# Fitting a nanobody to an acidic loop and its neighbouring helices

The target was a PARP-type domain-containing protein from Aspergillus.

Target sequence: MPSYRLEQASTGRAGCQNKECKDEKVKIAKGELRLGTWVDTERIQAFFWRHWGCVTPRIIASLNENLGDDDEKDYEQLDGFEDLTPENQEKVKKALEQGHVDDKEWKGDIEMNRPGKNGFRKRGSKKKTAAAEVCLTITTM

Starting nanobody, numbered sequentially along the chain: EVQLVESGGGLVQTGDSLRLSCAASGSLDEYPIMAWFRQAPGKQRELVARVTRRDRAKYADFAKVRFTISRDTAKQTVYLQMSSLRPEDTAVYYCAVVHKMRPYWGQGTQVTVSS

Predicted starting complex, target first:
Amino acid sequence: MPSYRLEQASTGRAGCQNKECKDEKVKIAKGELRLGTWVDTERIQAFFWRHWGCVTPRIIASLNENLGDDDEKDYEQLDGFEDLTPENQEKVKKALEQGHVDDKEWKGDIEMNRPGKNGFRKRGSKKKTAAAEVCLTITTM
Amino acid sequence: EVQLVESGGGLVQTGDSLRLSCAASGSLDEYPIMAWFRQAPGKQRELVARVTRRDRAKYADFAKVRFTISRDTAKQTVYLQMSSLRPEDTAVYYCAVVHKMRPYWGQGTQVTVSS
């Protein structure tokens, strides 16, 4: 099971695990809302981060599954949620309710930003072995 | 800080029933998800069943007919009732809960089904 955490980035030094961001070595700006996925391998025990606009509908579905009941979302169960600004808390709530991040924040093709879609771009999105995407592939609930 | 203790495993014969119990150190109302997983030798750990605080259950395909997950909030205990056991159900069974997006695991209980 993946472990998740929400933050406004404390520094600008962390990279984003989205394929395009990773390939271009894009950093997550200080203060920007980000989602961490815990990676635990023999060599690495760390959070791997994504810009909020890089959080896919599949990741949102995984967050919702870990909250248990769709009709009774206990947002305090989202690790780090209580420390977010009120504005960022509302972004997260809206995304969980609708099943995807707001289109204005989404960094991929709009038609991919809907529940049930996989990836960032229409045609040819390749499955990555990044920890977050591996976790999504393994998540059974 | 979350403590989970599984019990009820053992050696049984094909066709037998077995009830696993998982006692939690705190209130079950703190955990959005309570689940049973299993891991057979050489295989990946796999979900058997999970239940929510509202007693909504989901089952893996192999468990839908033969297994039932339930909760007793008065005893802070989660159960897995297994019936019509088969040799392929032989595994270590793990109790898990989710709290603040983090899974917590028990140490597991061995279930061995002889033919």

Every structure and every effect on binding described here was computed by a structure prediction model; nothing was measured.

## CDR2 facing the acidic loop

The first variant combined two CDR2 replacements, arginine 53 to leucine and arginine 54 to tyrosine, and was predicted to bind far worse than the starting design. In that parent, the nanobody's Arg53 formed a salt bridge with the target's Asp74, while Arg54 lay against the target's Asp69. With both changed, the model no longer placed either side chain with confidence. A likely reason is the loss of two positive charges facing a loop rich in aspartate, though the pair doesn't show which loss mattered more. The starting design remained the parent.

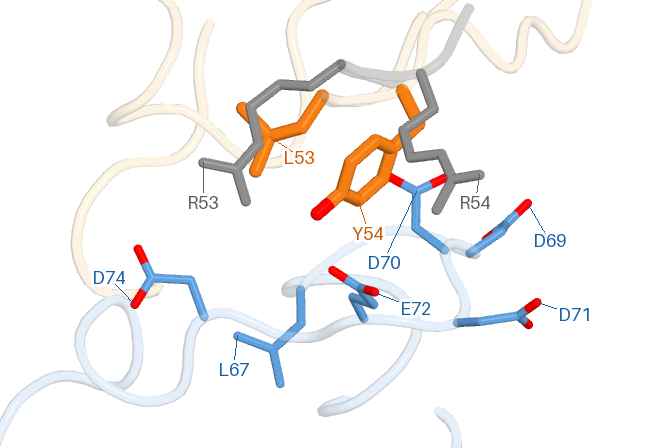
Close-up of arginine 53 to leucine and arginine 54 to tyrosine, with the old side chains in gray, the new ones in orange and target residues including Asp69, Asp70 and Asp74 in blue. Throughout, dashed lines are the polar contacts of just the one model drawn; only those that persist from model to model count as bonds in the text.

## CDR1 beside Glu65, Asn66 and Gly68

The next variant carried leucine 28 to isoleucine and isoleucine 33 to leucine, both in CDR1, and it ranked better than the parent. Residue 28 had no steady contact with the target before or after. Residue 33 did: isoleucine had rested against the target's Asn66 and Gly68, whereas leucine settled against Glu65. Elsewhere, the nanobody's Arg54 gained a side-chain hydrogen bond to the backbone of the target's Asp69. Leucine and isoleucine are equally greasy and differ only in shape, so a slightly better fit at position 33 is a reasonable inference, but the two replacements were never separated. Both were carried forward into the new parent.

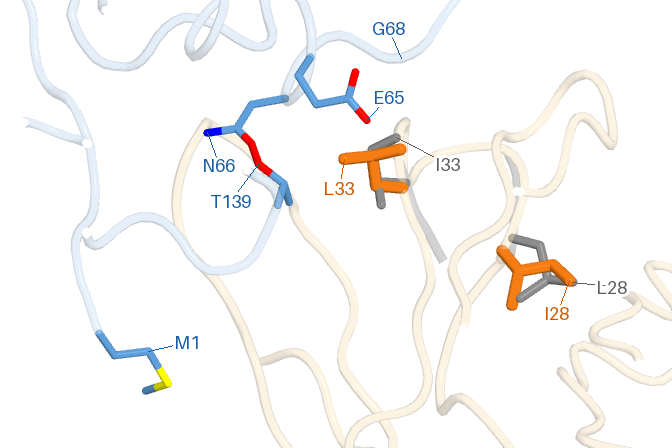
Close-up of isoleucine 33 to leucine and leucine 28 to isoleucine, with the target's Met1, Glu65, Asn66 and Gly68 among the residues drawn.

## CDR2 and CDR3 along Gly68 to Asp74

Arginine 54 to glycine in CDR2 was then paired with valine 98 to alanine in CDR3, and the variant was computed to be strongly unfavorable. In the parent, Arg54 hydrogen-bonded to the backbone of the target's Asp69, lay against Asp69 and Asp70, and formed a salt bridge with Asp71. Glycine, with no side chain, only grazed Asp69. Val98 had touched the target's Asn66, and the smaller alanine kept no steady contact. The simplest inference is that too much side chain was removed, including a charge that suited the aspartates, but the cost can't be divided between the two positions. The parent was unchanged.

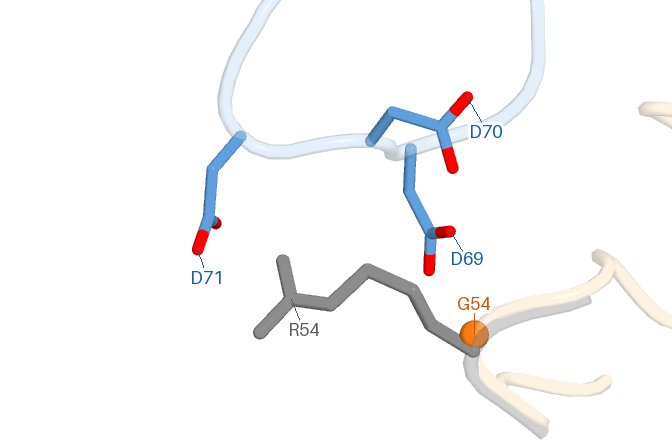
Close-up of arginine 54 to glycine, with the target's Asp69, Asp70 and Asp71 drawn.

Threonine 52 to serine, a single replacement in CDR2, was predicted to bind better than the parent. Threonine had sat against the target's Gly68 and Asp69 and hydrogen-bonded to Asp69; serine stayed against Gly68 and hydrogen-bonded to Asp70 instead. The nanobody's neighbouring arginines also shifted: Arg53 came to lie against Asp74 but gave up a salt bridge with Asp70, Arg54 lost its contacts with Asp69, and Arg56 gained a side-chain hydrogen bond to the backbone of Asp69. Lys58 added a salt bridge with Asp69. Serine keeps threonine's hydroxyl but lacks its methyl group, so the gain may reflect a need for something small and polar here. Serine 52 was carried forward.

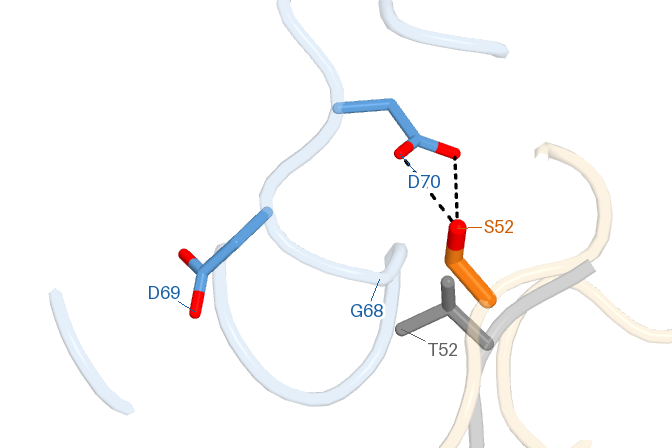
Close-up of threonine 52 to serine, with the target's Gly68, Asp69 and Asp70 drawn.

Glutamate 30 to serine in CDR1 came together with arginine 56 to leucine in CDR2, and this variant ranked better than the parent. At position 30 the contact itself didn't change, because the hydrogen bond to the target's Gln77 came from the nanobody's backbone in both cases. Arg56 had formed salt bridges with the target's Asp70 and Asp71 and a side-chain hydrogen bond to the backbone of Asp69; Leu56 simply lay against Asp69. Elsewhere, the nanobody's Arg50 settled against Glu65 and His99 gained a hydrogen bond to Gln77, while Met101 and Pro103 each lost a contact with Ser3. Giving up salt bridges doesn't explain an improvement. Removing the negative charge of Glu30 near an acidic target may have helped, but that remains a guess while the two replacements are joined. Both were carried forward.

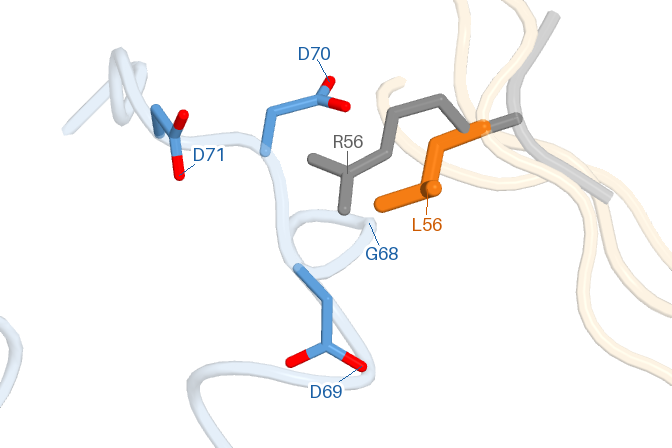
Close-up of arginine 56 to leucine, with the target's Gly68, Asp69, Asp70 and Asp71 drawn.

Position 52 was revisited with serine 52 to lysine, which was expected to reduce affinity severely. The parent's serine rested against the target's Gly68 and hydrogen-bonded to Asp70, and the model had no reliable placement for the lysine that replaced it. A positive charge might look attractive beside so many aspartates, so the failure suggests that size matters more than charge at this spot. The parent kept its serine.

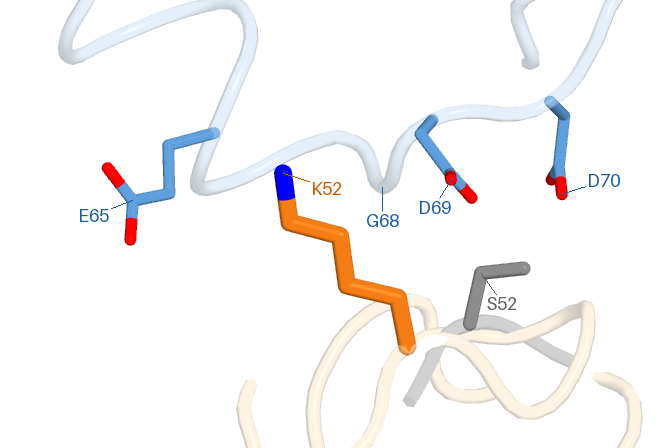
Close-up of serine 52 to lysine, with the target's Glu65, Gly68, Asp69 and Asp70 drawn.

## CDR3 and CDR1 around Tyr4, Asn66 and Gln77

Arginine 53 to leucine returned, this time alongside methionine 101 to leucine in CDR3, and the variant ranked far worse than the parent. Arg53 had lain against the target's Asp74 and formed a salt bridge with it. Met101 had reached the target's Tyr4, Asn66, Leu67 and Leu78, with backbone-to-backbone hydrogen bonds to Tyr4 and Gln77. Neither leucine was placed with confidence. Leucine can't replace arginine's charge, which may account for part of the loss; whether the change at 101 also hurt is unresolved. Neither replacement was kept.

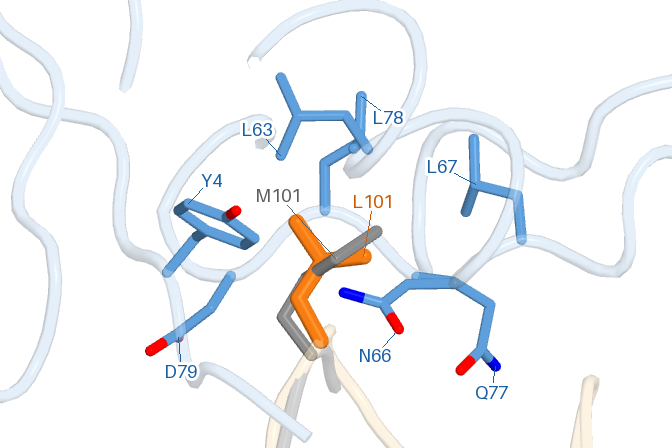
Close-up of methionine 101 to leucine, with the target's Tyr4, Asn66, Leu67, Gln77 and Leu78 among the residues drawn.

Leucine 33 to proline in CDR1 and leucine 56 to phenylalanine in CDR2 made up the following variant, which was computed to be far less favorable than the parent. By this stage the parent's Leu33 lay against the target's Asn66 and Gly68, and its Leu56 against Asp69. Confidence in both contacts disappeared. Proline is rigid and phenylalanine is bulky, and either property could have disturbed the fit, but the contacts don't say which did. The parent stood.

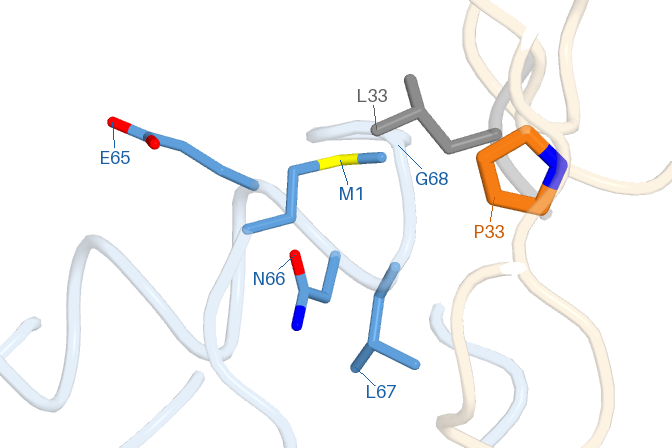
Close-up of leucine 33 to proline, laid onto the earlier design's pose, with the target's Glu65, Asn66, Leu67 and Gly68 among the residues drawn.

Leucine 33 to lysine, made alone, was predicted to bind far worse. The parent's contacts with the target's Asn66 and Gly68 gave way to an uncertain arrangement. Even with the target's Glu65 close by, a positive charge did not make up for the lost leucine, which suggests that this position favors a greasy side chain. Leu33 stayed.

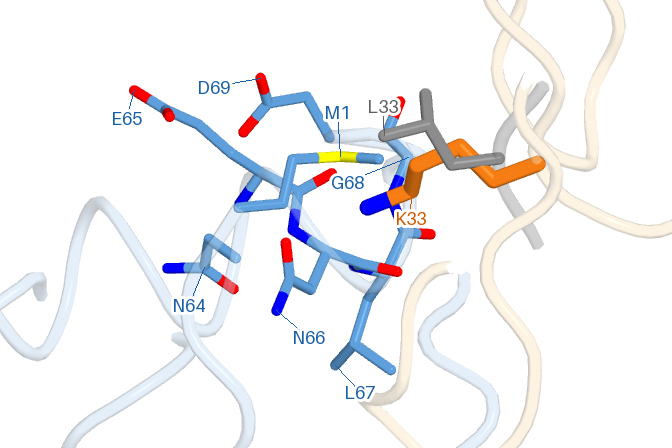
Close-up of leucine 33 to lysine, laid onto the earlier design's pose, with the target's Glu65, Asn66, Leu67 and Gly68 among the residues drawn.

Arginine 53 to histidine in CDR2 was joined by histidine 99 to arginine in CDR3, and the variant was expected to reduce affinity greatly. His53 lost the parent's salt bridge with the target's Asp74 and only brushed Leu67 and Asp70. Arg99 lost the hydrogen bond that His99 had made to Gln77, leaving slight contact. Some CDR3 contacts appeared, with Lys100 against Asp79 and both Met101 and Pro103 reaching Ser3, but Leu33 moved off Gly68 and Leu56 off Asp69. Histidine is shorter than arginine and usually carries less positive charge, a plausible reason for the lost salt bridge. The separate effects remain unknown, and the parent was retained.

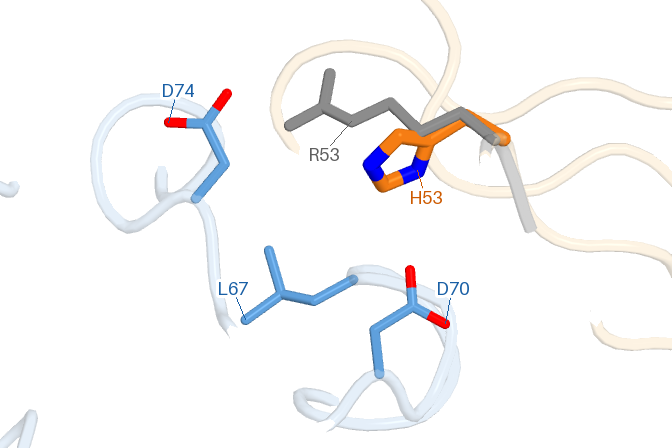
Close-up of arginine 53 to histidine, with the target's Leu67, Asp70 and Asp74 drawn.

Leucine 33 to tyrosine, again a single replacement, ranked far worse than the parent. Here the local contacts survived: Tyr33 still lay against the target's Asn66 and Gly68, and the nanobody's Lys58 even gained contact with Asp69. However, Arg50 moved away from Glu65 and Ser52 from Gly68. Tyrosine's greater bulk may have pushed these neighbours aside, though such modest losses don't fully explain so large a drop. Leu33 was kept.

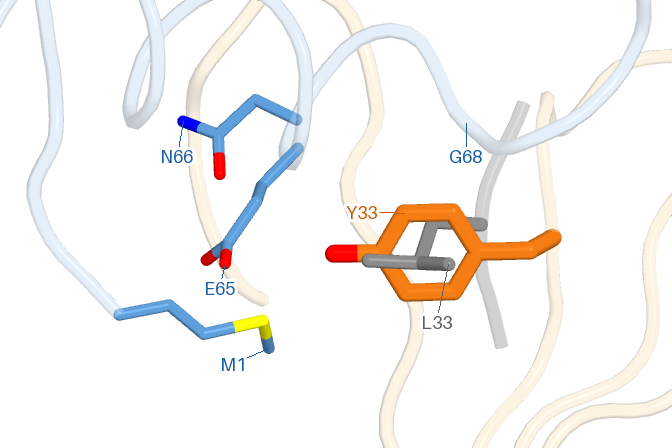
Close-up of leucine 33 to tyrosine, with the target's Met1, Glu65, Asn66 and Gly68 drawn.

## Serine 52, lysine 100 and leucine 33 at the interface

Serine 52 to arginine in CDR2, combined with alanine 96 to isoleucine in CDR3, was predicted to bind far worse. Ser52 had its contact with the target's Gly68 and its hydrogen bond to Asp70, while Ala96 only skimmed Met1. Neither new side chain found a dependable position. Arginine, like the lysine tried alone at 52, is long and charged, so size is again the likely problem there; the part played by Ile96 is unknown. The parent was unchanged.

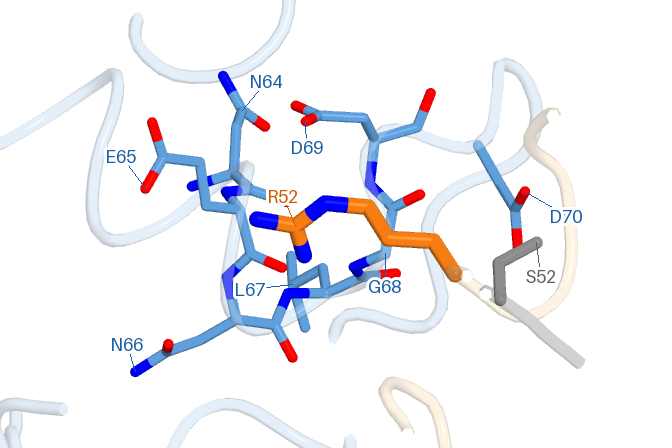
Close-up of serine 52 to arginine, laid onto the earlier design's pose, with the target's Glu65, Gly68, Asp69 and Asp70 among the residues drawn.

Lysine 100 to aspartate, a lone CDR3 replacement, was computed to be highly unfavorable. Lys100 had formed a salt bridge with the target's Glu82, a side-chain hydrogen bond to the backbone of Glu76, and a backbone hydrogen bond to Gln77, which it also lay against. None of this was confidently retained. Aspartate reverses the charge, so attraction to Glu82 would probably become repulsion. Lys100 remained in the parent.

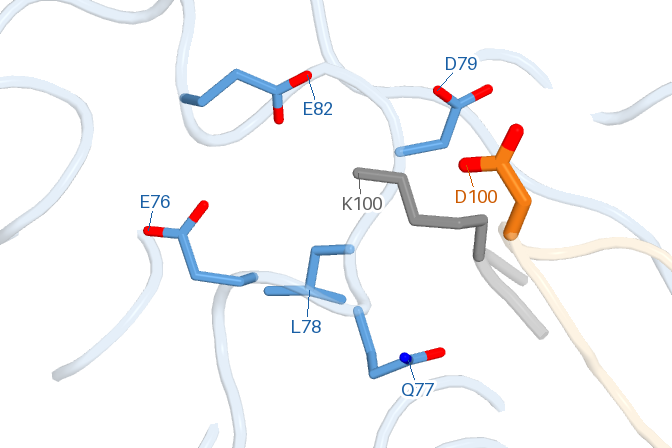
Close-up of lysine 100 to aspartate, laid onto the earlier design's pose, with the target's Glu76, Gln77 and Glu82 among the residues drawn.

Serine 52 to phenylalanine and lysine 100 to histidine were then tried together, and the variant ranked far worse than the parent. The contacts of Ser52 with the target's Gly68 and Asp70, and those of Lys100 with Glu76, Gln77 and Glu82, were no longer modelled with confidence. Phenylalanine is large and lacks a hydroxyl, which fits the pattern at 52, but histidine's share of the damage can't be isolated. Neither was carried forward.

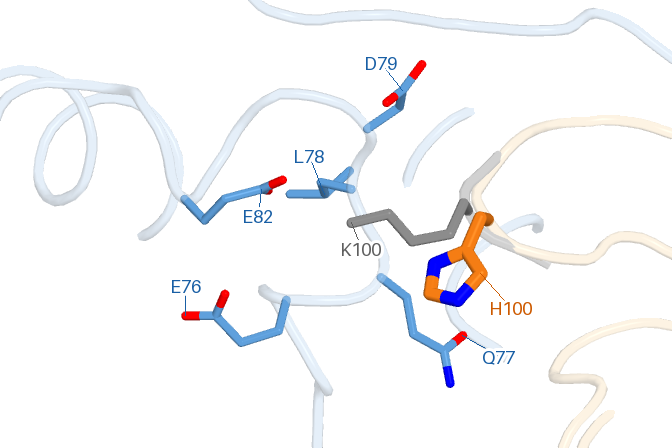
Close-up of lysine 100 to histidine, with the target's Glu76, Gln77 and Glu82 among the residues drawn.

Leucine 33 to arginine, made alone, was predicted to bind far worse. As with lysine, the contacts with the target's Asn66 and Gly68 were replaced by an unreliable placement. The likely reason is also the same: a long, charged side chain is a poor substitute for a compact, greasy one. Leucine stayed at position 33.

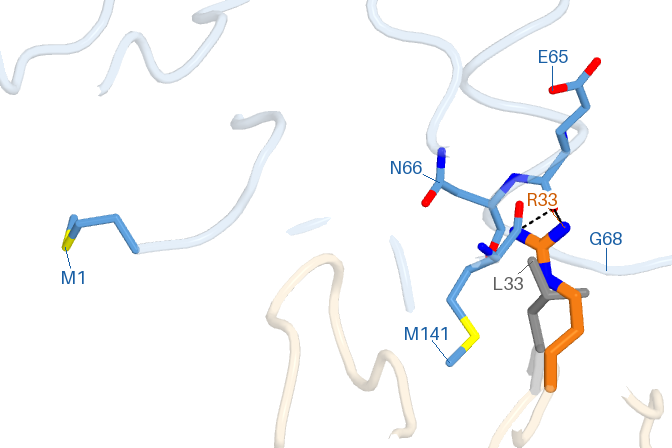
Close-up of leucine 33 to arginine, with the target's Met1, Glu65, Asn66 and Gly68 among the residues drawn.

The best design overall was therefore the parent carrying isoleucine 28, serine 30, leucine 33, serine 52 and leucine 56. It was predicted to bind far better than the starting nanobody, with a confidently modelled interface.

Final nanobody sequence: EVQLVESGGGLVQTGDSLRLSCAASGSIDSYPLMAWFRQAPGKQRELVARVSRRDLAKYADFAKVRFTISRDTAKQTVYLQMSSLRPEDTAVYYCAVVHKMRPYWGQGTQVTVSS

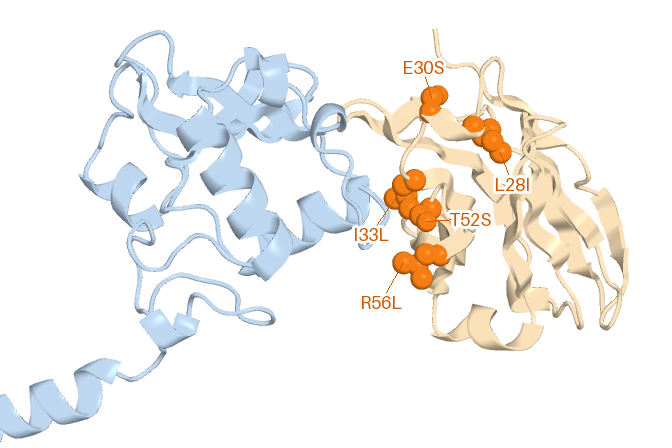
The whole final complex, with the target in pale blue, the binder in pale orange and the side chains that differ from the start as orange spheres.

## What this target wants from a binder

The predictions favor a nanobody that matches the target's acidic loop with positive charge in selected places. Arg53 and Arg54 in CDR2 appear worth keeping, since every variant that changed either ranked far worse, although each of those variants also carried a second replacement. Lys100 in CDR3 has firmer support: reversing its charge alone was enough to lose the predicted interface beside Glu76, Gln77 and Glu82.

Positive charge is not welcome everywhere. Position 52 favors a small side chain with a hydroxyl, serine over threonine, and lysine failed there on its own; arginine and phenylalanine failed in pairs. Position 33 favors leucine against Asn66 and Gly68. Lysine, arginine and tyrosine each failed there alone, so charge and added bulk are best avoided.

Other lessons are less certain. Leucine 56 and serine 30 arrived together in an improved design, so neither can claim the credit, and phenylalanine at 56 failed only alongside proline 33. Met101 makes broad contact with Tyr4, Asn66, Leu67 and Leu78 and seems prudent to keep, as do Val98 and His99, but their replacements were tested only in combination.